The target is a VanZ family protein from Planctomycetota.

Target sequence: MSSQAKTVRLGLTILLSAYWLALFTATHIPYVPRELDLPGGDKSQHLVAYAGLAFLLALRQWYGSSPTWKRAWTVLGIVAVYGIVDELTQIPVGRTAEVLDWLADVAGAVGGLALLAGLRGALGRLTESHRDGAS

Starting binder sequence: DEFDEIVEDLLLGPGGRAISSFFSSFLSFLYRRYNNGDYDYDEIRKGFFFFFFALFAFLVFALLERLEELARRQ

Backbone model:
Amino acid sequence: MSSQAKTVRLGLTILLSAYWLALFTATHIPYVPRELDLPGGDKSQHLVAYAGLAFLLALRQWYGSSPTWKRAWTVLGIVAVYGIVDELTQIPVGRTAEVLDWLADVAGAVGGLALLAGLRGALGRLTESHRDGAS
Amino acid sequence: DEFDEIVEDLLLGPGGRAISSFFSSFLSFLYRRYNNGDYDYDEIRKGFFFFFFALFAFLVFALLERLEELARRQ
């Protein structure tokens, strides 16, 4: 792996780590029961945050590699397990662990993975369409 | 691989500086809350949500822009 590739992979790792720390912090902010002001309430925060997490994790893990079903399942598994741990560790902070929150986490993760895979698929179609089949 | 090149261009170019700016702005937001003694948890939660959304949207649009550039140059 080239020196540039090592630098980019380190940057992706730093970005992922910083994002993941922010996510943990956000899910452990003390919660006062009242009407939520966010679009889609608390569930939209779970959905967006975990979509970003899965997107960044896959971006880092797939950099320099081909996406495969095994790699996709690995990312989803890691994020889904983290989502369970994240929900359970909220209990000591005074928040509740909810199955619907975890389902939003997983749905977000699937969305983030699909988006990244779609972006890579779009690139593949673009490069294939410019293949030198006409000349 | 062409996708790896797009990721490299994003992180090593102006996109990497933009990402750093997103984090710096967010840390400034948190520091202002701490320094002013403002512990409104609803405002802090909204700040985290905006940060996640803005960063994620930026990454997606930045990658799309790079894809469009490659499409034009081919």

All structures and binding outcomes described here are computed predictions, with no measured affinities behind them.

The first round combined E8A, Y41P and F48I in the binder, and predicted binding was weaker. Glu8, in the first helix, had hydrogen-bonded to target Gln4 and Tyr63, while Tyr41, in the third, had rested against the target loop at Ile29 and Pro30. Their replacements only grazed these partners. Phe48, also in the third helix, had covered target Ala22, Thr25, Ala26 and Ile29, whereas isoleucine held just Ala26. Any of these losses could have contributed.

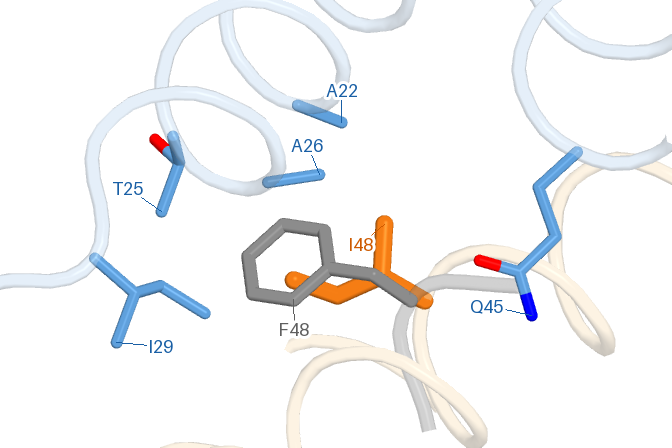
F48I near target Ala22, Thr25, Ala26 and Ile29, with the old side chain in gray, the new one in orange and target residues in blue. In every panel, a dashed line is a polar contact in that particular model; the discussion ignores those that don't recur across predictions.

Round two applied I6P, F53H and F56L to the starting design. Predicted affinity fell sharply, and the binder could not be placed reliably on the target. Ile6 had touched target Leu123, Phe53 had skimmed Val48, and Phe56 had lain across Ala51, Gly52, Phe55 and Leu115. Proline may have disrupted the first helix, or leucine may have covered too little of the surface left open by small target residues.

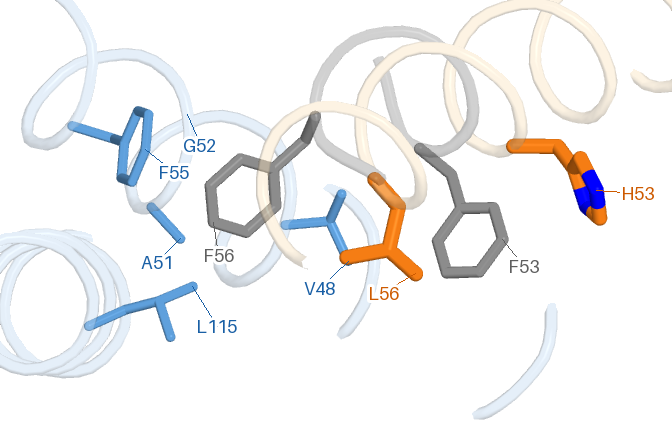
F56L and F53H, overlaid on the earlier design's pose, near target Val48, Ala51, Gly52, Phe55 and Leu115.

With D1E, E2H and I44L in round three, predicted binding was about the same. The binder's N-terminal salt bridge to target Arg120 lapsed, and His2 kept target Leu123 but lost Thr127. In the third helix, Leu44 sat more firmly on target Ile29 than isoleucine had. These changes were either minor or offset one another, and none was kept.

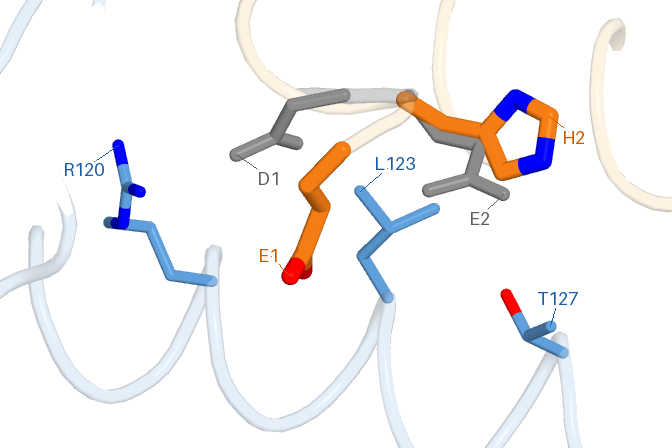
E2H and D1E beside target Arg120, Leu123 and Thr127.

Round four paired E8Q with Q74L and left predicted affinity essentially unchanged. Gln8 lay against target Gln4 and Val8 without glutamate's hydrogen bonds. At the binder's C-terminus, Leu74 still hydrogen-bonded to target His130, using its backbone. Neither original polar side chain appeared essential.

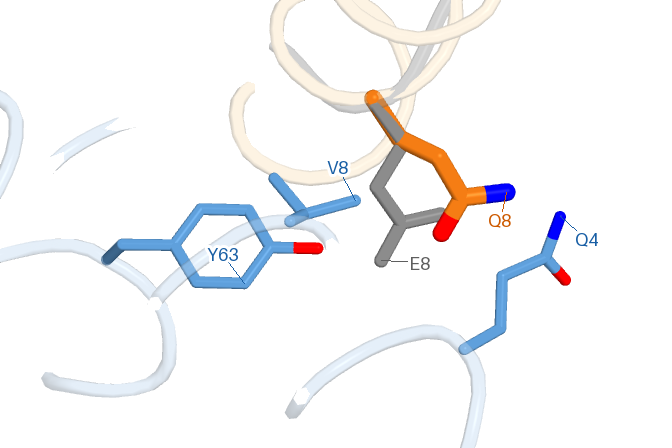
E8Q with target Gln4, Val8 and Tyr63.

Round five tested F48T alone, and predicted affinity was lower. Of the target patch running from Ala22 to Ile29, threonine reached only Ala26. A short, partly polar side chain probably could not replace a broad ring on this mostly nonpolar surface.

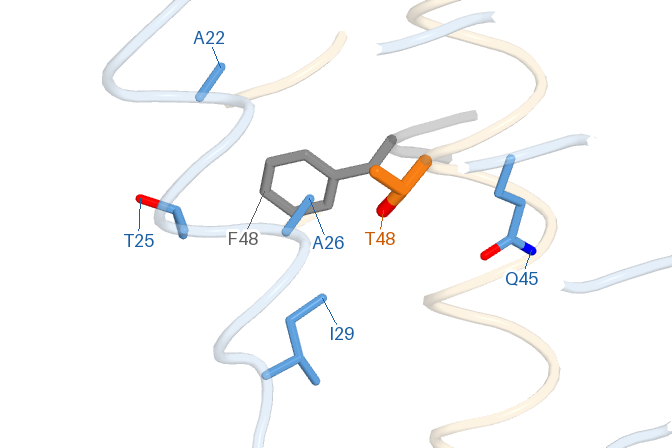
F48T facing target Ala22, Thr25, Ala26 and Ile29.

L55Y, L63V and A71G came together in round six. Predicted binding was much weaker, with no dependable bound arrangement. All lay in the third helix, where Leu55 had met target Tyr19, Leu63 had met Phe55 and Leu119, and Ala71 had met Leu126. Valine is shorter than leucine, and both it and glycine are poorer helix formers, while tyrosine adds bulk. Lost packing, a looser helix and crowding were all possible causes.

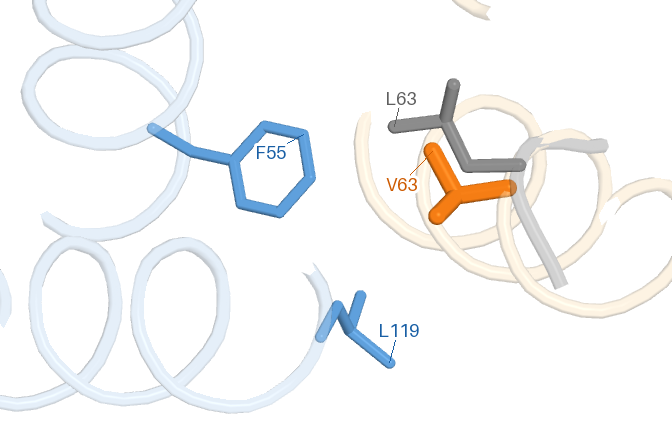
L63V near target Phe55 and Leu119.

In round seven, K46F and L55V lowered predicted affinity. Binder position 46 had no lasting contact with the target as either lysine or phenylalanine, and Val55 still touched target Tyr19. Although binder Asp42 lost its packing against target Arg34, that had also happened in round three without a penalty. The contacts offered no clear explanation.

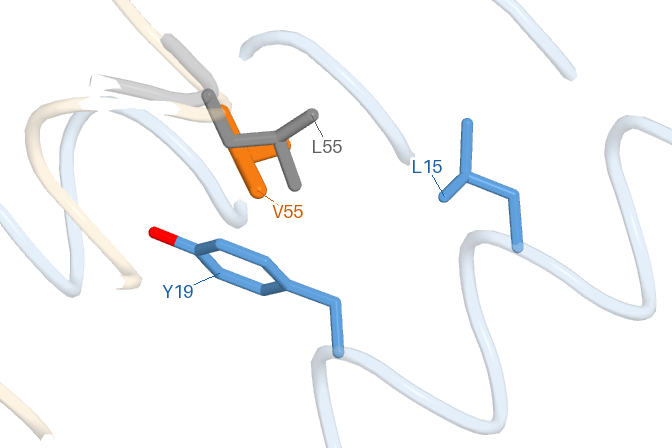
L55V alongside target Leu15 and Tyr19.

Round eight introduced R45E and F53Y, with little effect on predicted binding. Binder Arg45 had packed against target Tyr31, close to the like charge of Arg95. Glutamate formed a salt bridge with Arg95 and touched Ile29, while binder Tyr53 settled against target Gln45 and Val48. Some packing was lost elsewhere, and the new charge pair brought no net benefit, so the starting sequence remained the best design so far.

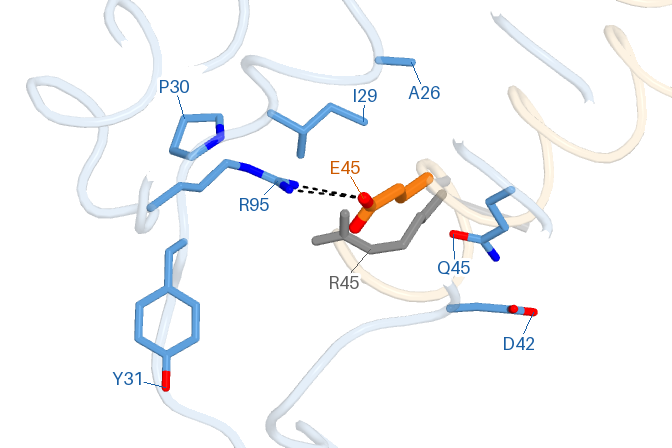
R45E among target Ile29, Tyr31, Asp42, Gln45 and Arg95.

Predicted affinity also held steady when round nine combined F23I, F48I and F52L. In the second helix, Ile23 gave up most of phenylalanine's contact with target Leu15 and Ala18. Ile48 retained target Ala22, Thr25 and Ala26 but missed Ile29, and Leu52 retained Tyr19, Ala22 and Leu23 but missed Ala26 and Ala49. With every ring replaced at once, a helpful substitution could have masked a harmful one.

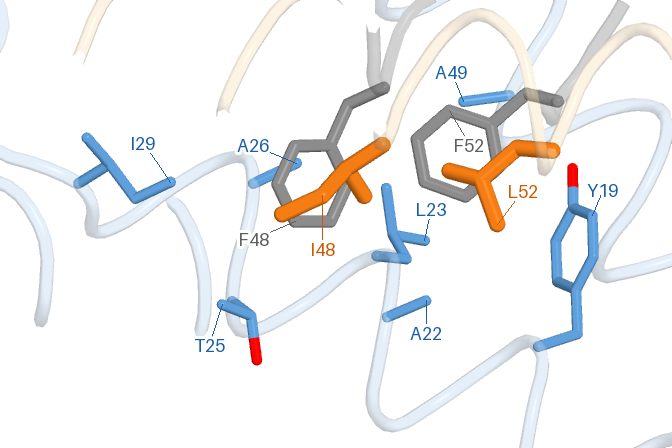
F52L and F48I against target Tyr19, Ala22, Leu23, Thr25, Ala26, Ile29 and Ala49.

Round ten made F52L by itself, and predicted binding was stronger. Leucine again occupied the site formed by target Tyr19, Ala22 and Leu23, touching less of the target than phenylalanine had. Nearby, binder Arg45 gained packing on target Ile29 and a salt bridge to target Asp42. The smaller hydrophobic side chain may have let the third helix seat more comfortably, which would also suggest that the other substitutions in round nine had together cancelled a gain. This became the best design so far.

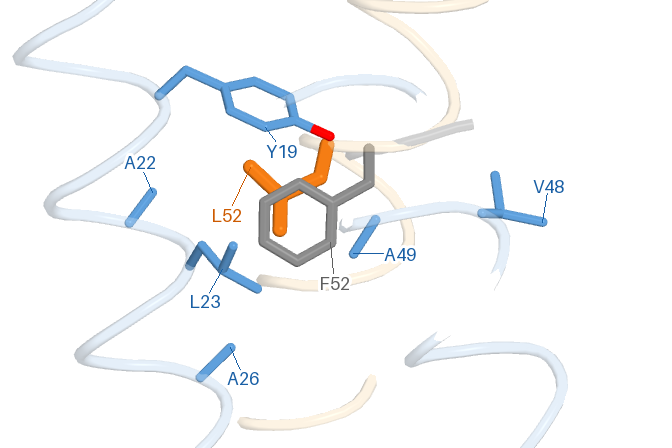
F52L at the site bordered by target Tyr19, Ala22, Leu23, Ala26 and Ala49.

Round eleven added E8W, L11V and L52Q to that design, and predicted affinity was far lower. Trp8 kept target Val8 but lost glutamate's hydrogen bonds, while Val11 preserved the contact with target Leu12. Gln52 touched target Tyr19 and Ala49 but let go of Ala22 and Leu23. A polar amide in this nonpolar site was a plausible cause, though it was not tested alone.

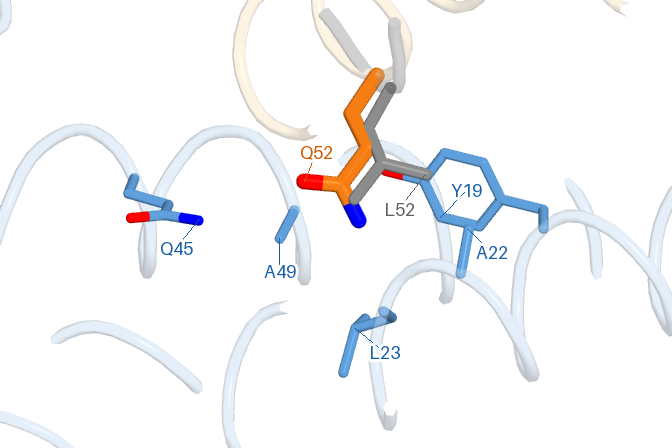
L52Q with target Tyr19, Ala22, Leu23 and Ala49.

V7Q and L67I, in round twelve, raised predicted affinity. Val7 in the first helix had packed on target Leu12. The longer glutamine lay against target Leu59 and Tyr63 and hydrogen-bonded to the backbone of that leucine. Ile67 kept the same target partners as before, Leu119 and Leu123, and binder Glu2 gained a hydrogen bond to target Thr127. The new anchor at position 7 seemed the likelier explanation, but the pair was not separated. Both were carried forward.

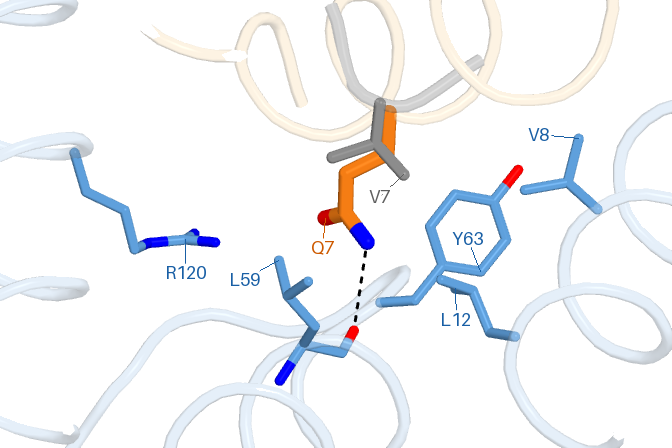
V7Q near target Leu12, Leu59 and Tyr63.

Round thirteen tried L52A with V60E, giving much weaker predicted binding than the best design so far. Ala52 held only target Tyr19, leaving Ala22 and Leu23. Glu60 lost valine's contact with target Phe55 and placed a carboxylate against Leu115 and Leu119. An underfilled site and a charge among leucines could each have been costly.

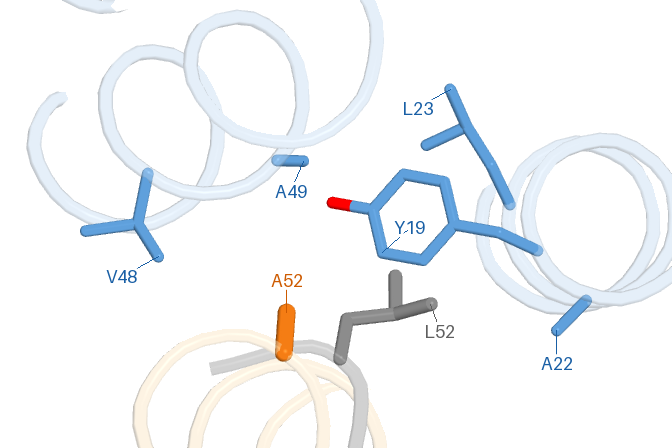
L52A opposite target Tyr19, Ala22 and Leu23.

Predicted binding weakened in round fourteen with F49Y, L52M and L59N. Tyr49 kept target Ala26 and Gln45 but lost Ala49, which Met52 picked up while retaining leucine's partners. Binder Leu59 had packed against target Leu15 and Leu56, and asparagine scarcely reached them. This loss of hydrophobic contact was the most evident suspect, although the other substitutions may have shared the cost.

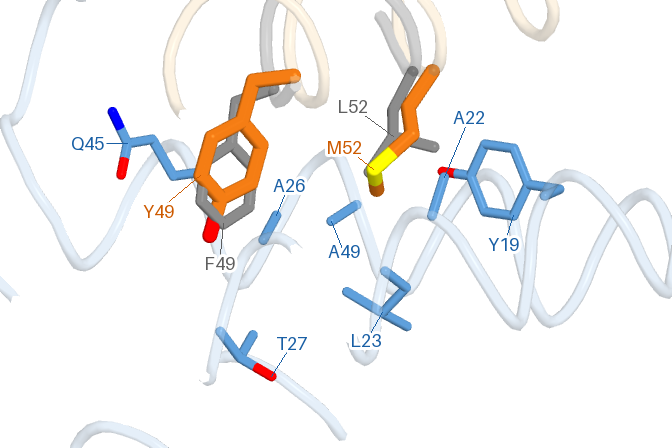
L52M and F49Y near target Tyr19, Ala22, Leu23, Ala26, Gln45 and Ala49.

D4H alone made no appreciable difference to predicted affinity in round fifteen. In the first helix, histidine continued to rest on target Tyr63 but lacked aspartate's hydrogen bond to the backbone of Gly64. That bond was apparently dispensable or compensated for, and Asp4 stayed.

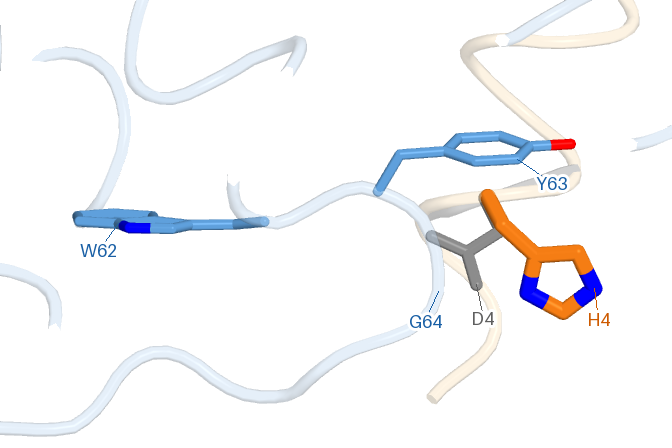
D4H beside target Trp62, Tyr63 and Gly64.

Round sixteen changed the second helix with F26Y, and predicted affinity was lower. Neither ring made steady contact with the target, so the interface did not account for the result. The added hydroxyl may have disturbed the binder's own packing.

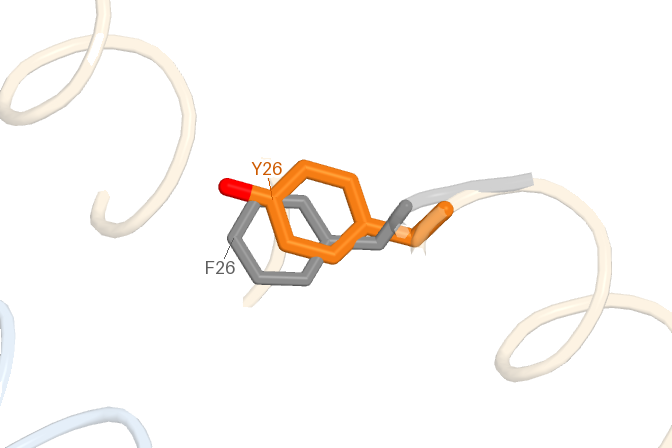
F26Y, with no target residue close enough to be drawn.

Round seventeen brought together E8A, Y41P and L70Y, and predicted binding was stronger. As in the first round, Ala8 gave up the hydrogen bonds to target Gln4 and Tyr63, and Pro41 largely withdrew from the loop around Ile29. Late in the third helix, however, Tyr70 packed on target Leu123 and Thr127, which leucine had only brushed, and binder Ala71 also reached Thr127. The larger ring may have supplied the gain, though no variant isolated it. All three entered the best design so far, and their success cast suspicion on F48I in the first round.

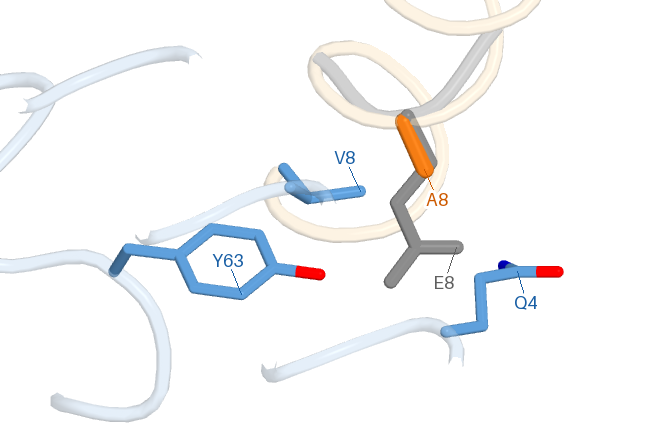
E8A next to target Gln4, Val8 and Tyr63.

Round eighteen combined Q7V and F48T, and predicted affinity dropped. Val7 returned to target Leu12 and kept Tyr63, but lost the hydrogen bond to the backbone of target Leu59. Thr48 touched target Ala22 and Ala26 without reaching Thr25 or Ile29. Because F48T had already weakened predicted binding alone, this round could not establish the value of Gln7.

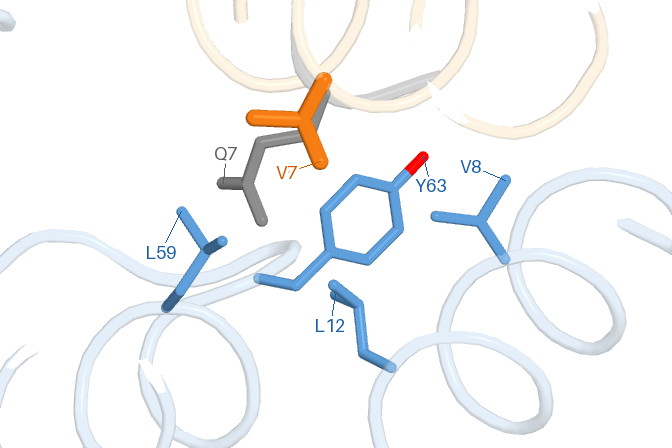
Q7V with target Val8, Leu12, Leu59 and Tyr63.

The best design overall was that of round seventeen, carrying V7Q, E8A, Y41P, F52L, L67I and L70Y. Its predicted binding was far stronger than that of the starting design, and its interface was modelled with confidence.

Final binder sequence: DEFDEIQADLLLGPGGRAISSFFSSFLSFLYRRYNNGDYDPDEIRKGFFFFLFALFAFLVFALLERIEEYARRQ

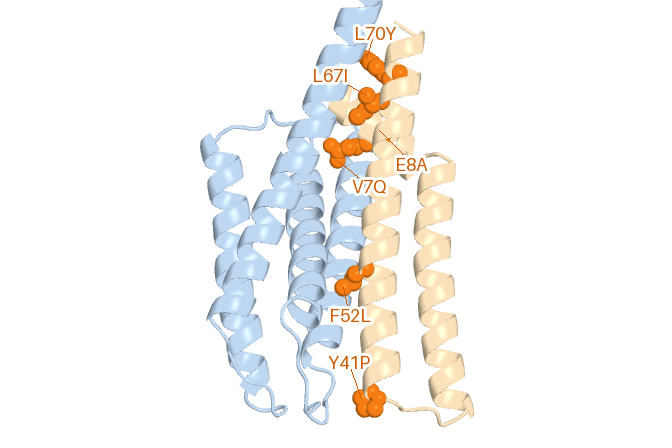
The whole final complex, with the target in pale blue, the binder in pale orange and side chains that differ from the start as orange spheres.

For this target, the predictions favor a long hydrophobic face on the binder's third helix. The clearest preferences, from single substitutions, are phenylalanine over threonine at position 48, spanning target Ala22 to Ile29, and leucine over phenylalanine at position 52, against target Tyr19 and Leu23. Binder Phe56, Leu59, Val60, Leu63 and Ile67 continue this face across target Leu15, Phe55, Leu56, Leu115, Leu119 and Leu123, although their individual contributions were not resolved.

Evidence from combined substitutions also favors tyrosine at binder position 70, over target Leu123 and Thr127, and glutamine at position 7, within reach of the backbone of target Leu59. The side-chain hydrogen bonds and salt bridges at binder positions 1, 4, 8 and 74 appear more negotiable. The predictions argue against very small or polar residues at binder positions 48 and 52, polar or charged ones at 59 and 60, and possibly proline or glycine at helical positions 6 and 71. They also favor keeping binder Phe26 over tyrosine, even though it makes no steady contact with the target.